# A nanobody against the hydrolase Cof

How do you hold on to a surface that is greasy in one place and charged just beside it? That is the problem posed by this site on Cof, a hydrolase from Bacillales. Nonpolar and aromatic side chains lie among acidic ones, and a binder that covers a charged group has to make up for the water it displaces. Every structure and outcome we look at is a computational prediction, and none comes from an assay.

Here is the target: MINTRRMIFFDVDGTLLDQHQRLPSSTKNAIKALQRDGHEIAIASGRSPFMIDDLAEELQIDSYVGFNGQYVILKGELIYHNPIESELLSSFSQFAIGNHHPLVYLNQESMRSNILYHSRIETCIAVLQHEHPKYDPQFHINRKIYQAMLFCTEDEELNYRNHFKGLEFVRWHPYAMDVLPAGGSKAIGIAQLIAKLGFSPDEVYAFGDNLNDIEMFRYVGNSVAMGNSPVSLKRLAQFVTTDVDQDGIANGLRMMGLIL

And here is our starting nanobody: QVQLQESGGGLVQPGGSLRLSCAASGSDISDNEVGWYRQAPGKQREPVAISLSDSTTEYAEPVKGRFTISRDNAQNKVYLQMNSLKPEDTAVYYCWLVNYYYRQLSWGQGTQVTVSS

Folding the sequences together gives this model.
Amino acid sequence: MINTRRMIFFDVDGTLLDQHQRLPSSTKNAIKALQRDGHEIAIASGRSPFMIDDLAEELQIDSYVGFNGQYVILKGELIYHNPIESELLSSFSQFAIGNHHPLVYLNQESMRSNILYHSRIETCIAVLQHEHPKYDPQFHINRKIYQAMLFCTEDEELNYRNHFKGLEFVRWHPYAMDVLPAGGSKAIGIAQLIAKLGFSPDEVYAFGDNLNDIEMFRYVGNSVAMGNSPVSLKRLAQFVTTDVDQDGIANGLRMMGLIL
Amino acid sequence: QVQLQESGGGLVQPGGSLRLSCAASGSDISDNEVGWYRQAPGKQREPVAISLSDSTTEYAEPVKGRFTISRDNAQNKVYLQMNSLKPEDTAVYYCWLVNYYYRQLSWGQGTQVTVSS
């Protein structure tokens, strides 16, 4: 341990990966330089763990905050999780089935639908570059579920928001909402991880590029917005670097004095 | 910040045609899903057409064969060609975009289409 050892968190989409899902070589080299200097590195993502595994392996990062703070791995070990409460999930599921609204359940390893095929599932999941999830209507039984996808239109969503206050509903498609435990954020997951490692927020750096990074930026002592970020995130961040495809990670790390 | 601006609405007689345009900024449509919704007076919003990032299109049943969604990726615009218009097509038409990487839905402000004799 030396006085310069820091903790650095990186978002994935628009931060580590460009719009074409490519990892820039400058980003990979910069992260390897951080690792050689003994810095602690983690991914902080809204994605499920199974969607970041290949990137994490390529970068040799074994610590991450997934499911937007609800699933936290420190050096390969689960140290914190907050699944959807079982009775709440069961009630929500029965309500969706009664309304003929399909569901997809997600855990750390996979996602499964409660219906063999639905065109809205296929349409929305293609946004994630993923095929229609396999059928398993009992996937949520005796498993911890950290997220669901609810396939309904905007005109149907108020009934869910009114009935299920313990869940957070985030619409991302005209046909789909994400369903999460209420109160999640990347900041919560980061706090769990740095408490275990003994860092204070002042010793922590976070790179991000989107609105789900706001709470993370408010929590860490050193927030860095990517050039491709919304203006509102850039105004909040302490530092702004260049775009993800313009060496933004490497440039930002140099700006912070973390690499040469 | 994604911004969407619709144009091309107006008053048209039954059987007529209109072409709606939606100009996008803050995100490239080529990488994303785009589409159109409409809201008739006193009714909830309903889907009209969707263009997936792989150029697959889908249409609501009432408009199949009459409406065509298309893109101009170079100008970052989405179009809705509306033919054989009926009074039932009277609505405010909203362009929307799903940002692929951020999983974020954005709506335009809407453009009024009125079909009456």
């Amino acid at each position: 341990m030396i006085n310069t050892r820091r903790m650095i968190f990186f978002d994935v989409d628009g931060t580590l990966l460009d719009q074409h899902q490519r990892l820039p070589s400058s980003t990979k080299n910069a992260i390897k330089a951080l690792q050689r200097d003994g810095h602690e590195i983690a991914i902080a993502s809204g994605r499920s763990p199974f969607m970041i595994d290949d990137l994490a392996e390529e970068l040799q990062i074994d610590s991450y905050v997934g499911f937007n703070g609800q699933y936290v791995i420190l050096k390969g070990e689960l140290i914190y999780h907050n699944p959807i409460e079982s009775e709440l999930l069961s009630s929500f599921s029965q309500f969706a089935i009664g309304n003929h609204h399909p569901l997809v359940y997600l855990n750390q390893e996979s996602m499964r639908s409660n219906i063999l095929y639905h065109s809205r599932i296929e349409t929305c999941i293609a946004v994630l570059q993923h095929e229609h999830p396999k059928y398993d209507p009992q996937f949520h039984i005796n498993r911890k579920i950290y997220q669901a996808m609810l396939f309904c239109t905007e005109d149907e969503e108020l009934n869910y928001r009114n009935h299920f206050k313990g869940l957070e509903f985030v619409r991302w498609h005209p046909y789909a909402m994400d369903v999460l435990p209420a109160g999640g954020s990347k900041a919560i997951g980061i706090a769990q991880l740095i408490a275990k490692l003994g860092f204070s927020p002042d010793e922590v750096y976070a790179f991000g590029d989107n609105l789900n990074d706001i709470e993370m930026f408010r929590y860490v002592g050193n927030s860095v917005a990517m050039g491709n970020s919304p203006v509102s995130l850039k105004r909040l961040a302490q530092f702004v670097t260049t775009d993800v495809d313009q060496d933004g990670i490497a440039n930002g790390l140099r700006m912070m004095g973390l690499i040469l | 910040q994604v911004q969407l601006q619709e144009s091309g609405g107006g008053l048209v007689q039954p059987g007529g045609s209109l072409r709606l345009s939606c100009a996008a900024s803050g995100s490239d449509i080529s990488d994303n899903e785009v589409g159109w919704y409409r809201q008739a007076p006193g009714k909830q919003r309903e889907p009209v057409a969707i263009s997936l990032s792989d150029s697959t299109t889908e249409y609501a049943e009432p408009v199949k064969g009459r409406f065509t969604i298309s893109r101009d990726n170079a100008q970052n615009k989405v179009y809705l060609q509306m033919n054989s218009l009926k009074p039932e097509d009277t609505a405010v038409y909203y362009c929307w975009l799903v940002n692929y990487y951020y999983r974020q839905l954005s709506w335009g402000q809407g453009t009024q289409v009125t079909v009456s004799s």

Residues are numbered sequentially along each chain, without an antibody numbering scheme. At the outset, the binder's CDR3 reaches from the target's V127 and L128, across W172, H173 and P174, to the loops carrying D13, Q19 and D209. At each step, a script alters the best design so far, which we call the reference, and we compare the two.

## R103V

We begin in CDR3 with R103V, which is expected to make a much weaker binder. The arginine lies against the target's L128 and W172 and forms a salt bridge with D178. With valine, the complex cannot be modelled reliably, so we have no new contacts to inspect. We can infer that a short, neutral side chain is a poor match for a spot offering both a nonpolar wall and a carboxylate. The starting design remains our reference.

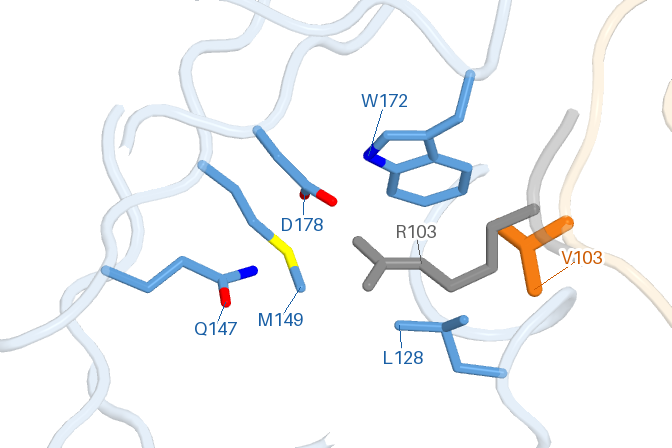
R103V near the target's L128, W172 and D178, with the old side chain in gray, the new one in orange and target residues in blue. These views use one predicted model apiece and draw its polar contacts as dashes; only those that persist from model to model count as bonds in the text.

## S30E/R103K

Now we pair S30E in CDR1 with R103K, and predicted binding is improved. Lysine does what arginine did, running its carbon chain along the target's L128 and W172 and pairing its charge with D178. Neither serine nor glutamate at binder position 30 makes lasting contact.

Elsewhere, the binder's Y37 and Y102 lose hydrogen bonds to the target's P174 backbone and N228, respectively. The contacts therefore don't explain the gain, and we cannot credit either replacement alone. Both go into the new reference.

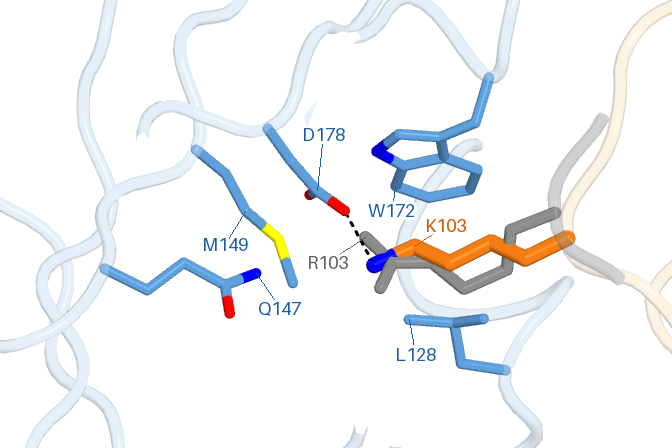
R103K with the target's L128, W172 and D178.

## Y101Q

Y101Q, also in CDR3, is expected to enhance affinity greatly. In the reference, the tyrosine rests against the target's G14, D18 and Q19, whereas glutamine settles against D13 and Q19. Look at how polar that loop is. A slim, flexible amide that can both donate and accept hydrogen bonds plausibly suits it better than a bulky ring. We carry Q101 forward.

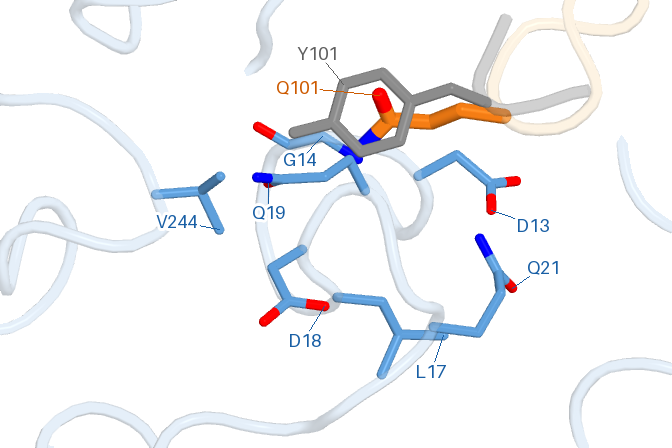
Y101Q beside the target's D13, G14, D18 and Q19.

## L52S

Over in CDR2, L52S leaves predicted binding essentially unchanged. The leucine only grazes the target's T123, and serine has no persistent partner. The binder's V98 also loses touch with the target's V127, at no apparent net cost. Position 52 seems to contribute little, and the reference keeps its leucine.

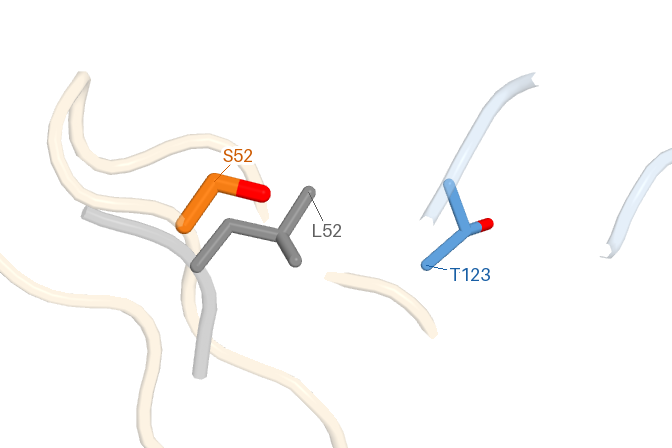
L52S next to the target's T123.

## V98I

Back in CDR3, V98I is expected to hurt badly. Valine nestles against the target's V127, W172 and H173. Isoleucine touches H173 and P174 instead, and the binder's framework residue W107 comes away from P174.

Why should one extra carbon matter so much? Probably the space is already full, so added bulk shifts the packing around it. We stay with valine.

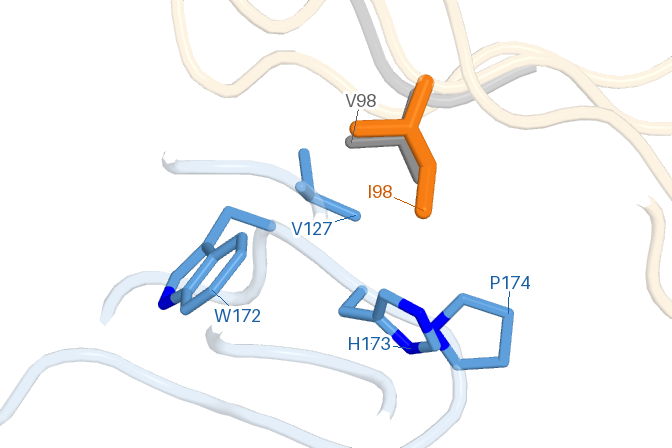
V98I among the target's V127, W172, H173 and P174.

## Y102T

With Y102T in CDR3, predicted binding is sharply reduced. The tyrosine sits against the target's D13, D209 and N210 and makes a hydrogen bond to D209. Threonine merely brushes N210. It still has a hydroxyl, but apparently cannot carry it far enough, and it has no ring to cover the surrounding surface. The reference stands.

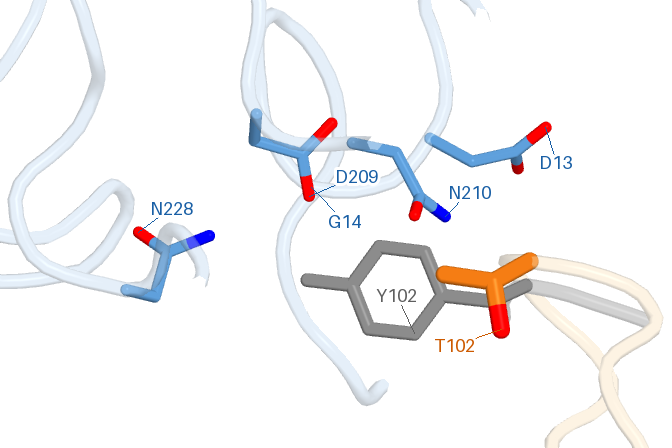
Y102T with the target's D13, D209 and N210.

## Y102S

At the same position, Y102S is expected to give a far weaker binder. Serine likewise trades the tyrosine's packing and its bond to the target's D209 for a glancing contact with N210. Since serine is unbranched, threonine's branching is unlikely to be the whole trouble, and lost reach and surface would explain both results.

So we keep Y102. Notice that neighbouring tyrosines, both facing acidic loops, can play very different parts.

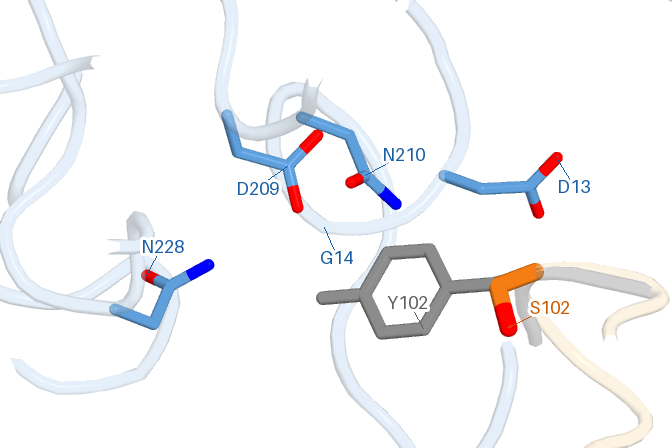
Y102S with the target's D13, D209 and N210.

## Y100A

The next replacement is Y100A in CDR3, and it is expected to help. In the current reference, this tyrosine contacts the target's Q21, L128 and Q129, with a hydrogen bond to Q129. Alanine gives all that up and only skims V127.

The lost contacts cannot explain an improvement. Perhaps the ring is costly to accommodate, or the loop settles more easily without it. A100 joins the reference.

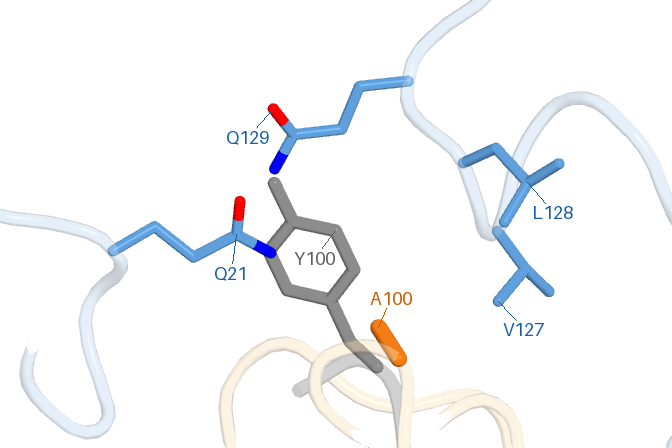
Y100A near the target's Q21, V127, L128 and Q129.

## E33Q

In CDR1, E33Q is expected to make a stronger binder. Glutamate leans on the target's V127 and forms a hydrogen bond with H173. Glutamine preserves both interactions and adds a hydrogen bond to the backbone of T123.

The shapes are nearly identical, but the amide can donate a hydrogen bond, which a charged carboxylate cannot. It should also be easier to bury beside a valine. Either effect could account for the gain, and we adopt Q33.

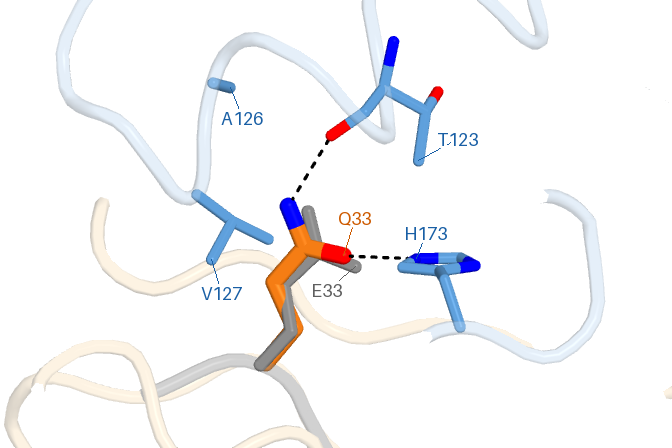
E33Q with the target's T123, V127 and H173.

## D28T/L105P

Combining D28T in CDR1 with L105P in CDR3 is expected to reduce affinity steeply. The aspartate's hydrogen bond to the target's Q19 disappears, and threonine finds no regular partner. Leucine spans the target's R171, W172, H173 and P174, while proline reaches only W172.

The changes spread. The binder's D31 loses its bond to the target's H20, and Y102 and W107 lose packing against D209 and P174, respectively, although the binder's P47 picks up T153. Proline may be distorting CDR3, but this step cannot divide the blame. Neither replacement is kept.

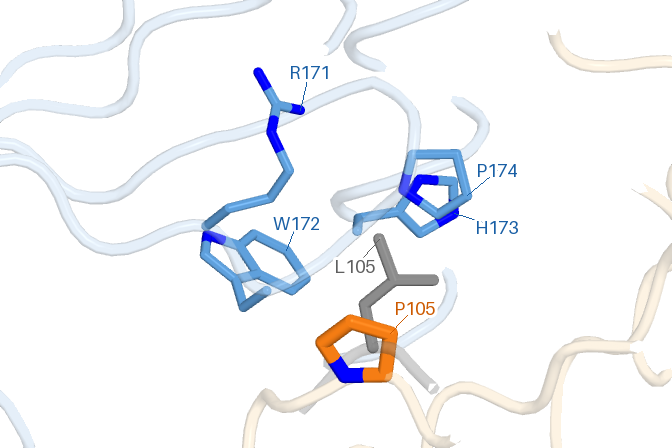
L105P along the target's R171, W172, H173 and P174.

## D31G

For D31G in CDR1, predicted binding is about the same. Glycine gives up the aspartate's hydrogen bond to the target's H20 and puts nothing in its place, while the binder's Q101 slips off the target's D13. That hydrogen bond may be worth little because water can satisfy both partners about as well. D31 stays in the reference.

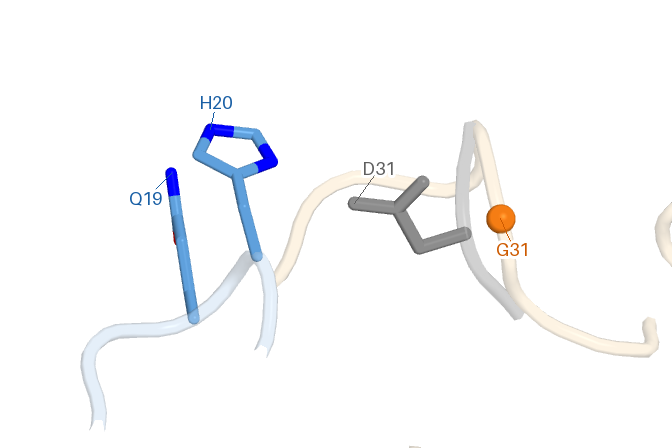
D31G beside the target's Q19 and H20.

## L105T

L105T, on its own, is expected to hurt a great deal. Threonine makes hydrogen bonds to the backbone of the target's W172 and H173 and still touches P174, but it loses leucine's broad packing across R171, W172 and H173.

New hydrogen bonds, then, do not guarantee a gain. Threonine and proline both cover less of this stretch, which suggests that leucine's nonpolar surface is what counts. We retain L105.

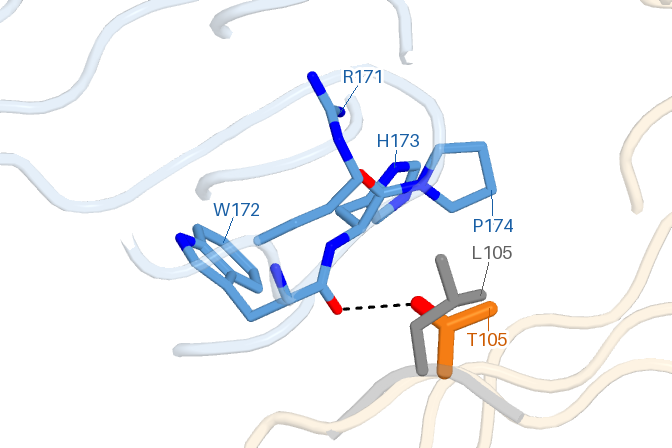
L105T along the target's R171, W172, H173 and P174.

## V98T

We return to position 98 with V98T, and predicted binding is effectively unchanged. Valine now contacts the target's V127 and H173. Threonine keeps those, adds W172 and forms a hydrogen bond to its backbone, and the binder's W96 gains contact with H173.

Threonine is close to valine in size and shape, so it presumably fits where isoleucine does not. Its hydrogen bond may just repay the cost of burying a hydroxyl. The reference keeps V98.

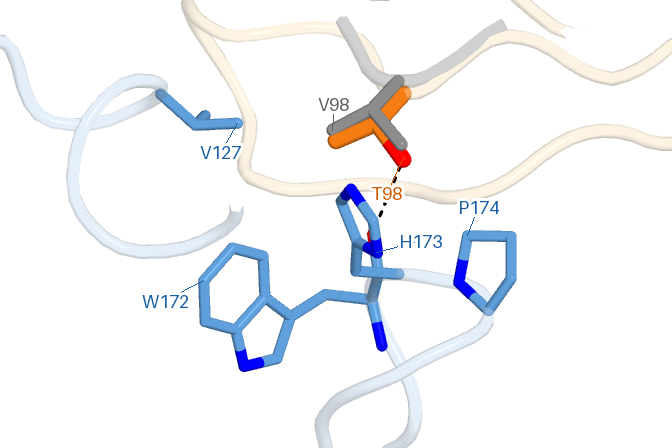
V98T among the target's V127, W172, H173 and P174.

## Q33R/W96L

Together, Q33R in CDR1 and W96L in CDR3 are expected to produce a much weaker binder. In the reference, glutamine engages the target's T123, V127 and H173, and tryptophan rests on P174. The variant yields no trustworthy model of the complex.

Arginine might be too long for a place that accepts glutamate and glutamine, or leucine might be a poor substitute for a broad ring against proline. We cannot tell which, and we keep neither.

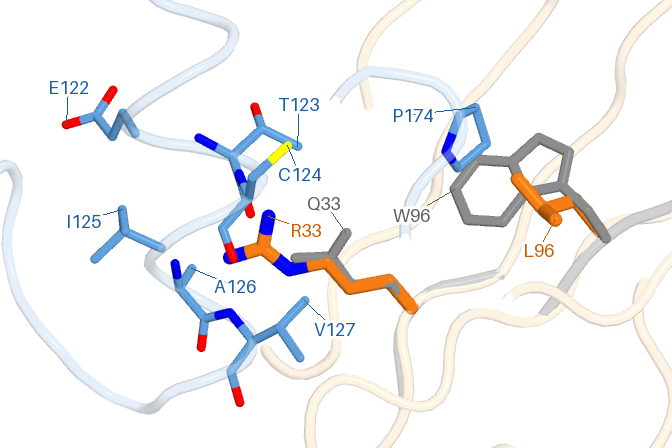
Q33R/W96L laid onto the earlier design's pose, with the target's T123, V127 and P174.

## V98H

With V98H in CDR3, predicted binding is drastically reduced. Valine fits against the target's V127 and H173, but with histidine no dependable binding arrangement emerges. Crowding is the natural inference, since valine and threonine are tolerated here and both larger side chains fare badly. The reference is unaltered.

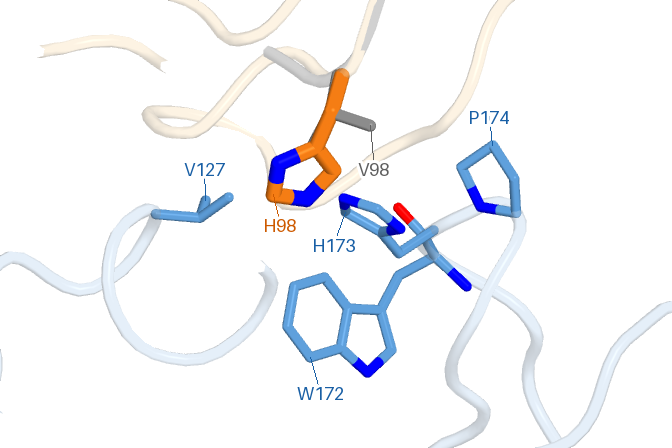
V98H laid onto the earlier design's pose, with the target's V127, W172, H173 and P174.

## What this target wants

Our best design carries S30E/E33Q/Y100A/Y101Q/R103K. It is expected to be a much stronger binder than the start, and its interface is modelled with confidence.

Here is its sequence: QVQLQESGGGLVQPGGSLRLSCAASGSDIEDNQVGWYRQAPGKQREPVAISLSDSTTEYAEPVKGRFTISRDNAQNKVYLQMNSLKPEDTAVYYCWLVNAQYKQLSWGQGTQVTVSS

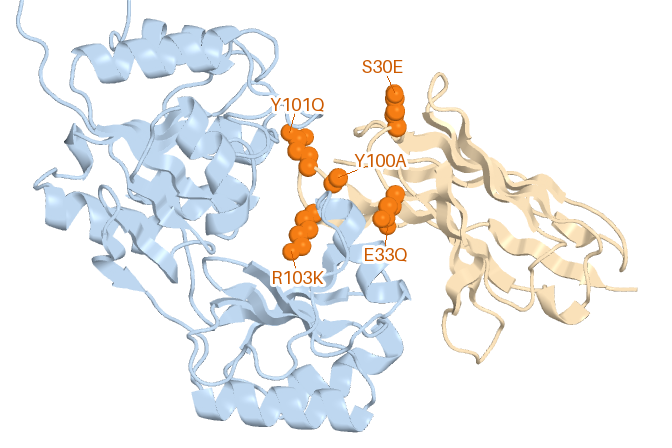
The whole final complex, with the target in pale blue, the binder in pale orange and side chains that differ from the start as orange spheres.

The predictions favor an interface carried largely by CDR3. Binder position 102 wants tyrosine's reach toward the target's D209 and N210. Position 103 wants a long, positive side chain that passes L128 and W172 to meet D178. Position 105 wants leucine's nonpolar cover from R171 to P174, and position 98 wants something valine-sized against V127 and H173.

Around that core, the models favor glutamine at binder positions 33 and 101, the latter making hydrogen bonds to the backbone of the target's L17 and D18 in the final complex. They also prefer alanine to tyrosine at 100, while positions 31 and 52 tolerate the smaller residues tried. The binder's Y37, W96 and W107 gather around the target's P174, and its R45 pairs with E154, though none of these is tested alone.

What the predictions advise against is extra bulk at binder position 98, short side chains at 102, 103 and 105, and the paired replacement Q33R/W96L. On this surface, they favor matching each side chain's size and chemistry to its place over simply adding contacts.